Mutating an antibody Fv against a Dictyobacter protein

The starting design is an antibody Fv that sits against a helical face of its target, a CobW/HypB/UreG nucleotide-binding domain-containing protein from Dictyobacter. All structures and binding effects here are computational predictions, with no experimental measurements behind them.

Target: MSKVSIVQNILAVNERISNDIHQLLAERQVCTINLMSSAGAGKTTLLEQTIKRLKGRLEIGVIEGDVETSADAERIEAAGAQAVQIITQGTCHLEAHMVQIALNELDLEPLDILFIENVGNLVCPAGWNLGEDLKIVVVSTNRR

Starting design: VH: QVQLLESGAVLARPGTSVKISCKASGFTITDYEMHWVKQRPGQGLEWIGGNNLSKGTTMYDPKFQGRVTITADTSTSTVFMELSSLRSEDTAVYYCARYYSFRLDYWGQGTLVTVSS VL: DIQMTQSPSSLSASVGDRVTITCKASQDIYRVLSWYQQKPEKAPKSLIYYANNLADGVPSRFSGSGSGTDYTLTISSLQPEDFATYYCLQIAYDPWTFGGGTKVEIK

Structure prediction before any mutation:
Amino acid sequence: MSKVSIVQNILAVNERISNDIHQLLAERQVCTINLMSSAGAGKTTLLEQTIKRLKGRLEIGVIEGDVETSADAERIEAAGAQAVQIITQGTCHLEAHMVQIALNELDLEPLDILFIENVGNLVCPAGWNLGEDLKIVVVSTNRR
Amino acid sequence: QVQLLESGAVLARPGTSVKISCKASGFTITDYEMHWVKQRPGQGLEWIGGNNLSKGTTMYDPKFQGRVTITADTSTSTVFMELSSLRSEDTAVYYCARYYSFRLDYWGQGTLVTVSS
Amino acid sequence: DIQMTQSPSSLSASVGDRVTITCKASQDIYRVLSWYQQKPEKAPKSLIYYANNLADGVPSRFSGSGSGTDYTLTISSLQPEDFATYYCLQIAYDPWTFGGGTKVEIK
């Protein structure tokens, strides 16, 4: 089996999982946002402030993607949202099967919005649908 | 309440065709995939194929490609499976089932097709 | 095609026994595996989906586990109504493939 055929098969599996995720979240009326940026662009800080401003108005869940640590989920919980951490262990992107595992740990019933804070890489994540309604890219003005 | 009601048992001769219906109630069939599963007497389950009406796509196990056609009539909430060039090994119960969230969650009662020479 | 090797093909057990059934996939199926129960002359019934999620109305004595290629259905304390044939199904790759089935019989 060629390397091209293997990559296409993996993306097809991801597409099935992401479609099922999308259907579930749409039924639950949960608006789902995939938050992307380069490393260090301030995604987590932006998200913390968004949660604080929406507290009491909307119920927010967050799936945090990180290569090595769970520190982001702890910050998000402190800001007042449900959070689940995915540690990708070297993968520069999230995949839909990882998101589905994280969804099993969230209480979806009360949620209005789910953020998926992607790994801090603009290239790797772009080709992987996670079941989101839209992708948002955070751009730092202190960087190129 | 979700229900899938299949058409009645069929006795067919080799080389002919059969078309089985699966009438859905309690949900909108264009929001789900509808699949077909074969079970020969005393044997296990075998996936035949299915359609995703929302995307307009149909998929088949290659073993059945060319002999099976899966269609739908959304105005009657009915899915069909037609199997042509029948042979003795096509004697089986044929189930329709709804796909939802990683599983076949609702099943029809099954349609027995008997192919006898 | 993904080959699903289900074992054992049959087993005999008593009420109250712990029963374990396994399915092994020929390659990683990313937990996209479901378990079904079928009683004679009845349609299959969904038990477990996405490896370890219990379907609605299924008793908690049923559980699923596994990842990668190796998956397990466990019945913690077998009840009289659990004597049936059990199947796994992988949906990760087309064509979808069932395991060969496990018949659970009264000892």

HC and LC mark the binder's heavy and light chains, each numbered sequentially, and residues without a chain label belong to the target.

The heavy chain covers a largely polar stretch. HC E33 forms a salt bridge with R16, and the backbone of HC D31 hydrogen bonds to Q23. From CDR-H3, HC Y99 hydrogen bonds to D20, HC Y100 lies along Q23 and E27, and HC F102 rests on I17, D20 and Q100. The light chain meets the hydrophobic V13, I17 and I101, along with R16, H97, Q100 and N104.

The first variant combines Y to V at HC position 99 with Y to F at LC position 30. What this pair does, basically, is sharply reduce predicted binding relative to the starting design, our current lead. HC Y99 ordinarily presses against D20 and hydrogen bonds to it, while LC Y30, in CDR-L1, lies on V13 and H97. Valine cannot make that side-chain bond, which may matter, but the variant has no reliable docked structure and either mutation could be responsible.

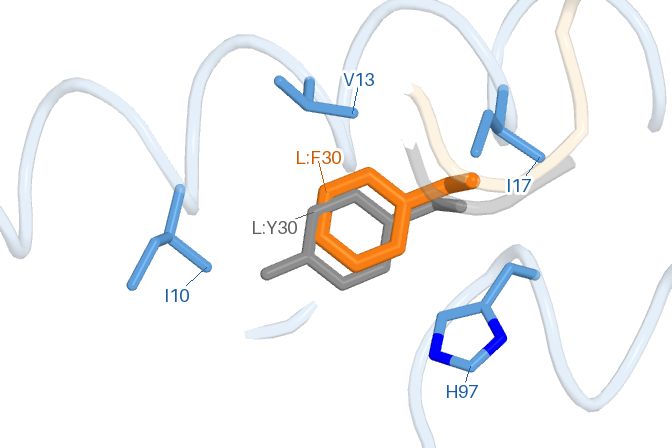
Y to F at LC position 30 near I10, V13, I17 and H97, with the old side chain gray, the new one orange and target residues blue. Each close-up shows one of several predicted models, with close polar atoms joined by dashes; the text counts only contacts that most of the models share.

Y to F at HC position 99, together with S to N at HC position 101, likely makes a much looser binder than the current lead. HC S101 only grazes D20, whereas phenylalanine at HC 99 removes the hydroxyl that bonds to it. Again no pose can be trusted. Both variants so far take a polar partner away from this aspartate, a suggestive pattern, though neither does so in isolation.

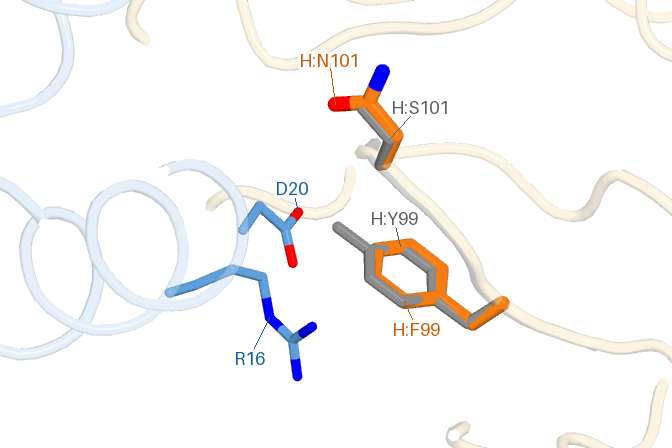
Y to F at HC 99 and S to N at HC 101 near R16 and D20, with the variant laid onto the earlier design's pose.

If we introduce Y to F at HC position 100 and F to V at HC position 102, we can expect far looser binding. The first mutation removes the hydroxyl available to bond with E27. The second shrinks the ring spanning I17, D20 and Q100 to a short branch. Either loss could hurt, and the placement is too uncertain to say which does.

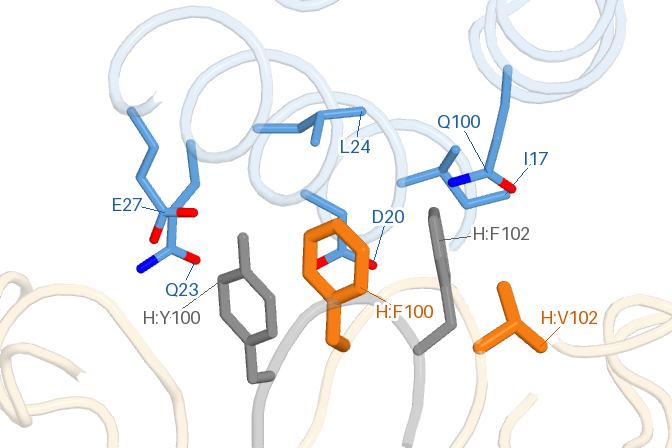
Y to F at HC 100 and F to V at HC 102, with I17, D20, Q23, L24, E27 and Q100.

Next is I to L at LC position 91, in CDR-L3: predicted binding holds steady versus the current lead. Isoleucine leans on R16, while leucine hardly reaches it. That packing apparently contributes little, and the lead stays as it is.

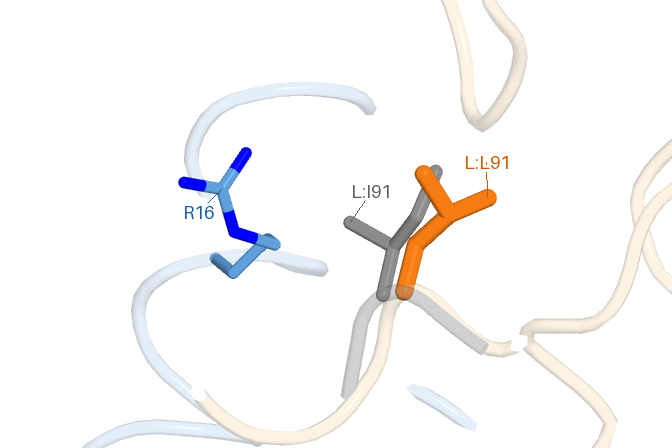
I to L at LC 91, beside R16.

According to the prediction, the variant with F to L at HC position 102 and V to I at LC position 32 binds far worse than the current lead. Both original residues touch I17. The replacements are still hydrophobic, yet the model finds no convincing way to dock them. Shape may count around I17, though we cannot separate losing the ring from enlarging the valine.

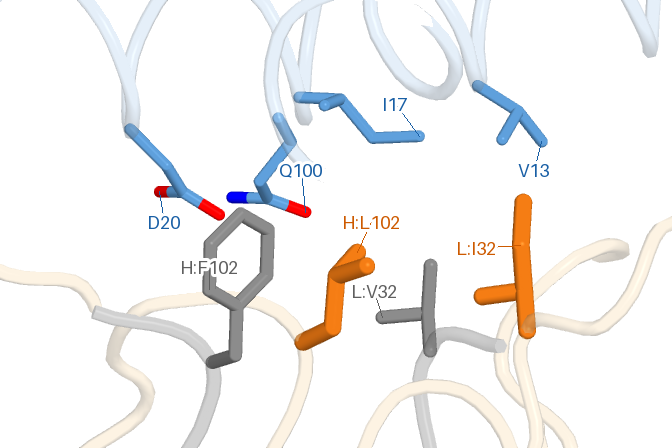
F to L at HC 102 and V to I at LC 32, with V13, I17, D20 and Q100.

Now take Y to R at HC position 99 with W to D at LC position 96. What these mutations do is boost predicted binding, and the variant becomes the current lead. HC R99 replaces the tyrosine's hydrogen bond to D20 with a salt bridge. In CDR-L3, LC D96 forms a salt bridge with R16, which the tryptophan only brushed. HC K55 also pairs with E15, and LC I91 gains a backbone hydrogen bond to R16, while HC F102 loses its backbone bond to D20.

Matching the target's charges is a plausible explanation. HC R99 does sit close to the similarly charged R16, but the new aspartate may ease that repulsion, so the credit belongs to the pair.

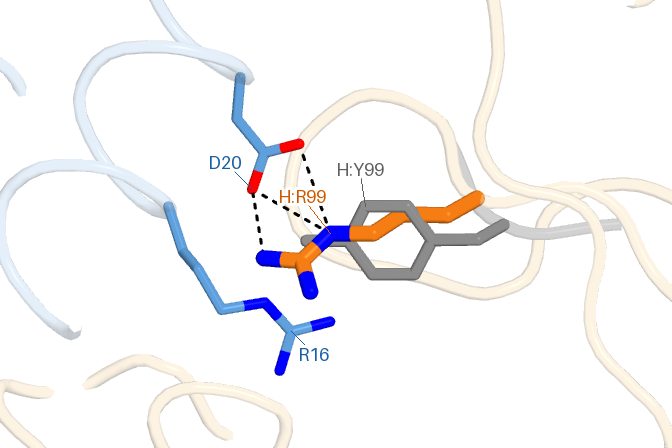
Y to R at HC 99, with R16 and D20.

Y to N at LC position 30 plus V to F at LC position 32 likely makes the binder much looser than the current lead. The asparagine keeps no stable contact where tyrosine covered V13 and H97, and the phenylalanine reaches past I17 to H97 and Q100. The binder shifts, gaining heavy-chain contacts with R16, D20 and Q23. However, HC Y100 no longer packs against E27, LC R31 leaves I101, and LC Y50 loses its bond to the H97 backbone. The new contacts seem a poor trade for the old seating.

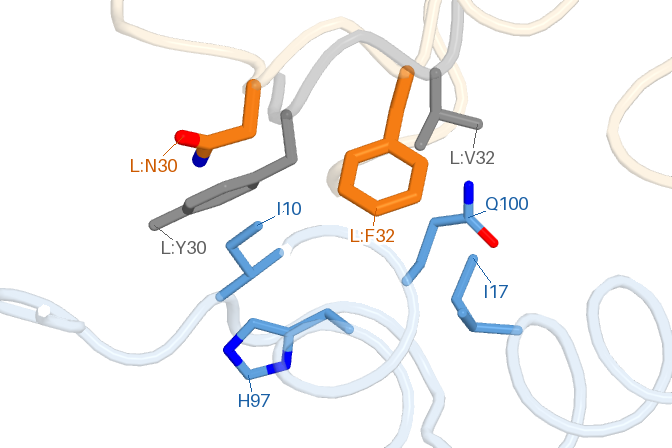
Y to N at LC 30 and V to F at LC 32 near I10, I17, H97 and Q100, with the old binder laid onto the new pose.

If we introduce R to V at LC position 31, the model shows much looser binding. This CDR-L1 arginine lies against I101, and valine makes no lasting contact with the target. The hydrogen bond from LC N53 to N104 disappears too. Valine may look like the natural partner for an isoleucine, but arginine has a long hydrocarbon stem, and that reach is probably what serves here.

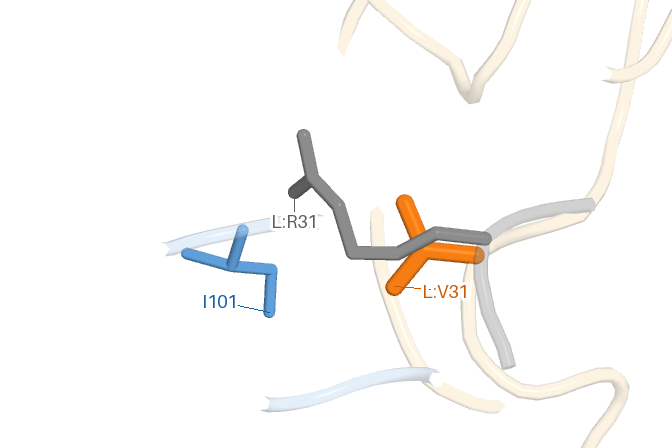
R to V at LC 31, beside I101.

S to L at HC position 101 with I to G at LC position 91: predicted binding improves, and this becomes the current lead. The serine only skimmed D20 and Q23, whereas leucine settles on L24, giving a hydrophobic target residue a matching partner. LC G91 keeps the backbone hydrogen bond to R16, which needs no side chain. The leucine contact is the more visible explanation, though the glycine could also contribute.

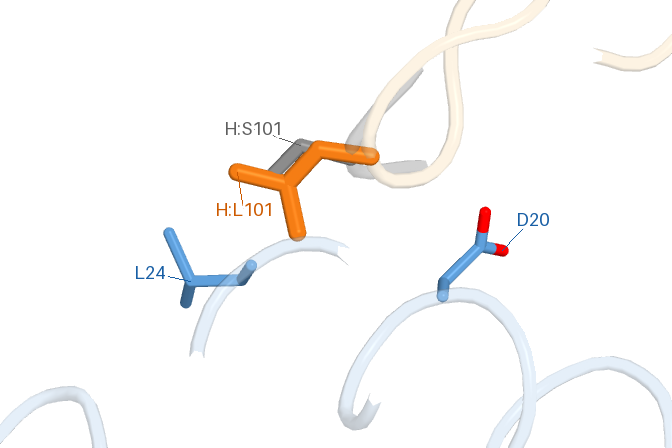
S to L at HC 101, with D20 and L24.

According to the prediction, L to I at HC position 101 with V to Y at LC position 32 binds about as well as the current lead, which stays. Isoleucine holds L24 and adds Q23. The tyrosine keeps I17, extends to R16 and hydrogen bonds to D20, and HC F102 regains its backbone bond to D20. Meanwhile, HC Y32 loses its packing on Q23, and the bonds from LC Y50 to H97 and LC N53 to N104 vanish. Gains and losses appear to cancel, and LC 32 evidently can hold a large ring in this setting.

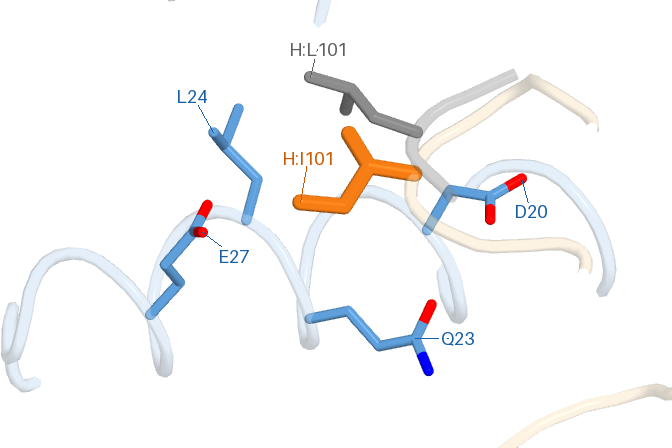
L to I at HC 101, with D20, Q23, L24 and E27.

What Y to R at LC position 30 does, basically, is leave predicted binding as it was. Arginine preserves the packing on V13 and H97 and adds a salt bridge with E95. Elsewhere, HC L101 picks up D20 and HC Y32 lets go of Q23. The bridge brings no net benefit, perhaps because burying charges has its own cost, and the mutation is not kept.

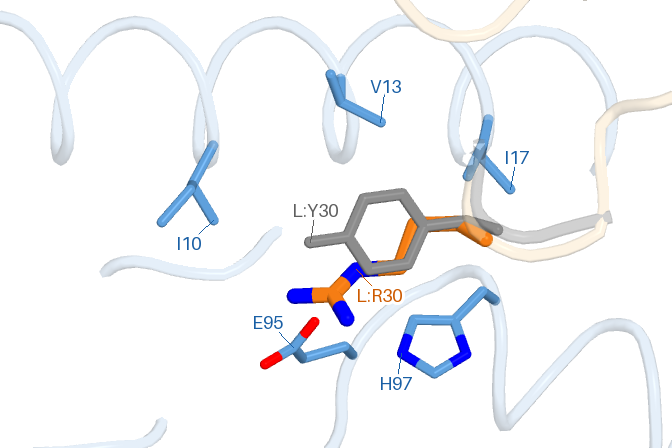
Y to R at LC 30, with I10, V13, I17, E95 and H97.

L to R at HC position 101 likely makes a looser binder than the current lead. Arginine still lies on L24, but it brings its positive charge close to R28. Repulsion is a reasonable explanation, and it fits with uncharged leucine and isoleucine both being accommodated here.

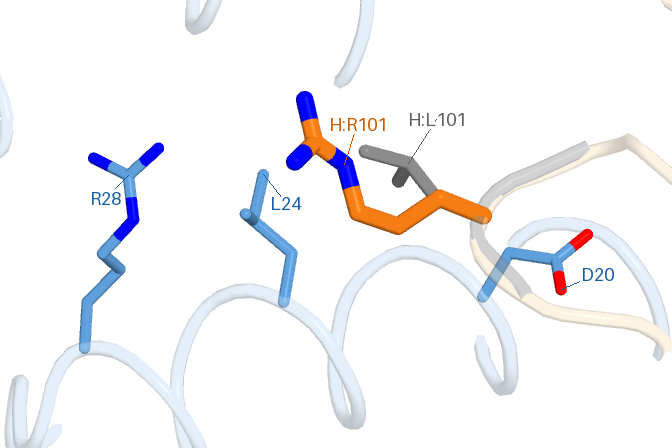
L to R at HC 101, with D20, L24 and R28.

If we introduce Y to K at LC position 50 and N to H at LC position 53, what we see in the model is looser binding. In CDR-L2, the tyrosine packs against Q100 and bonds to the H97 backbone, and the asparagine bonds to N104. Lysine only glances off Q100 and N104, histidine scarcely meets N104, and LC R31 comes away from I101. Together the mutations seem to loosen this whole edge of the interface.

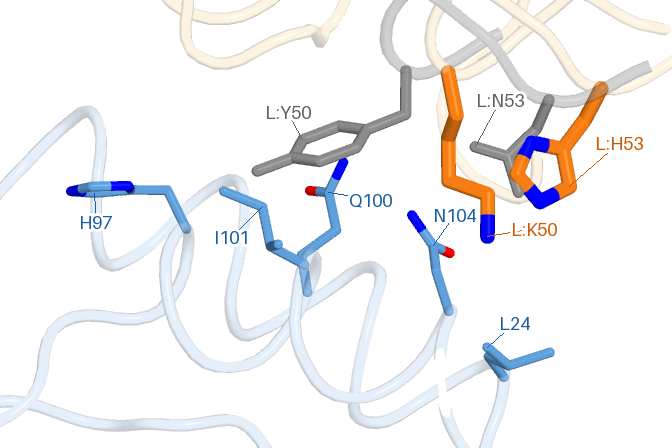
Y to K at LC 50 and N to H at LC 53, with L24, H97, Q100, I101 and N104.

Y to F at LC position 50: computed binding improves over the current lead, and the mutation is carried forward. Dropping the hydroxyl costs the hydrogen bond to the H97 backbone, but the ring now packs against H97 and I101 as well as Q100. HC L101 also gains contact with D20. This single mutation suggests that a snug, nonpolar ring is worth more here than the bond.

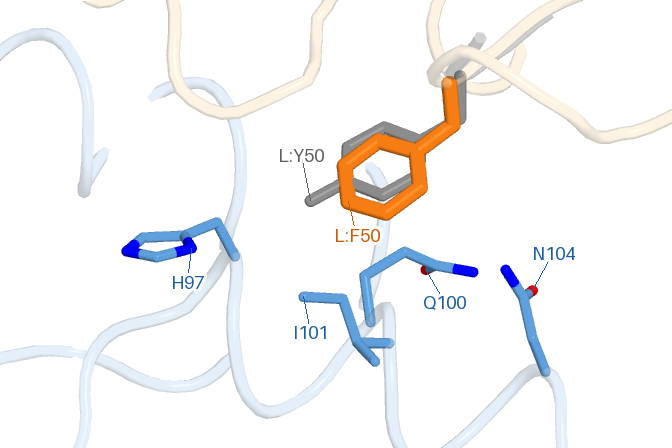
Y to F at LC 50, with H97, Q100, I101 and N104.

According to the prediction, Y to H at HC position 32, in CDR-H1, binds much like the current lead. The tyrosine rests on Q23 and hydrogen bonds to E27, while histidine makes a hydrogen bond to Q23 instead. The exchange looks even, so the lead keeps its tyrosine.

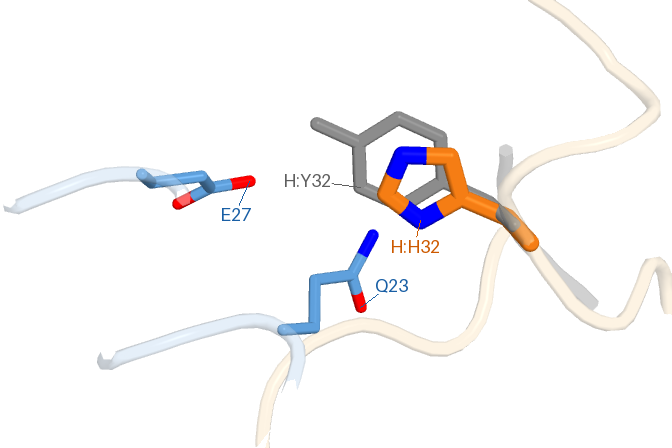
Y to H at HC 32, with Q23 and E27.

What Y to D at HC position 32 does is leave expected binding about where it was. Aspartate likewise trades the tyrosine's contacts for a hydrogen bond to Q23. The position seems to accept quite different polar side chains, and the lead is unchanged.

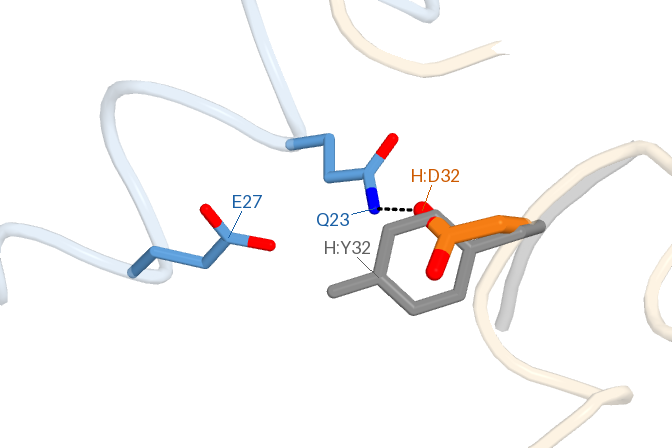
Y to D at HC 32, with Q23 and E27.

Y to T at LC position 30 combined with F to H at LC position 50 likely makes a far looser binder than the current lead. Both new residues hydrogen bond to Q100, and the threonine touches I101, but the original rings' packing on V13 and H97 is gone. The binder moves, and the heavy chain gains contacts with E15, R16 and Q23 while losing the HC D31 bond to Q23, HC Y100 packing on E27 and HC L101 packing on D20. Added hydrogen bonds apparently cannot make up for the disturbed fit.

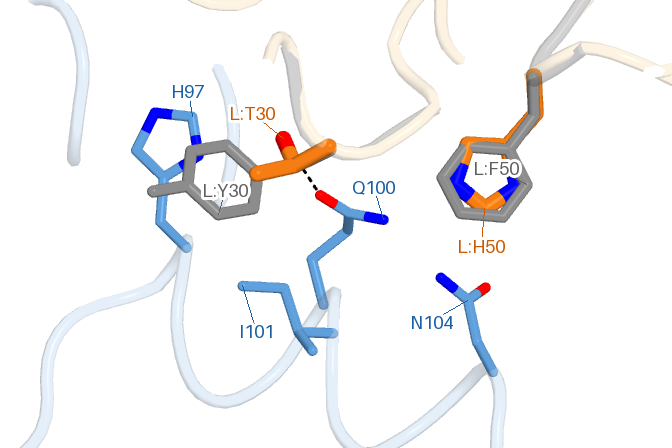
Y to T at LC 30 and F to H at LC 50 near H97, Q100, I101 and N104, with the old binder laid onto the new pose.

The best design overall carries Y to R at HC 99, S to L at HC 101, Y to F at LC 50, I to G at LC 91 and W to D at LC 96. It is predicted to bind far better than the starting design, with a confidently modelled interface.

Final design: VH: QVQLLESGAVLARPGTSVKISCKASGFTITDYEMHWVKQRPGQGLEWIGGNNLSKGTTMYDPKFQGRVTITADTSTSTVFMELSSLRSEDTAVYYCARRYLFRLDYWGQGTLVTVSS VL: DIQMTQSPSSLSASVGDRVTITCKASQDIYRVLSWYQQKPEKAPKSLIYFANNLADGVPSRFSGSGSGTDYTLTISSLQPEDFATYYCLQGAYDPDTFGGGTKVEIK

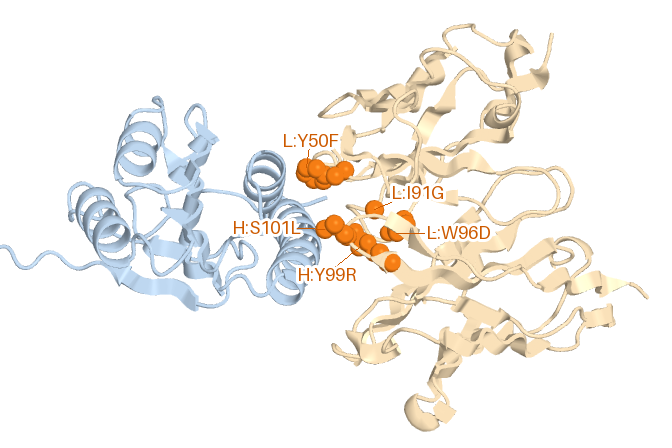
The whole final complex, with the target pale blue, the binder pale orange and side chains that differ from the start as orange spheres.

For this target, the predictions favor complementary charges at R16 and D20: acidic residues at HC 33 and LC 96 for the former, and arginine at HC 99 for the latter. Around that center they favor packing, with leucine or a similar aliphatic residue at HC 101 on L24, and phenylalanine at LC 50 across H97, Q100 and I101. Long side chains suit LC 31, which must reach I101, and LC 30, where tyrosine or arginine covers V13 and H97. HC Y100, HC F102 and LC N53 look worth keeping, although they were only changed in pairs. HC 32 and LC 91 allow more freedom.

The predictions argue against a positive charge near R28, short side chains at LC 30 or 31, and uncharged residues at HC 99 that cannot hydrogen bond to D20, though only the first and the LC 31 case rest on single mutations. They also favor preserving the existing packing over adding polar contacts that come with a shifted pose.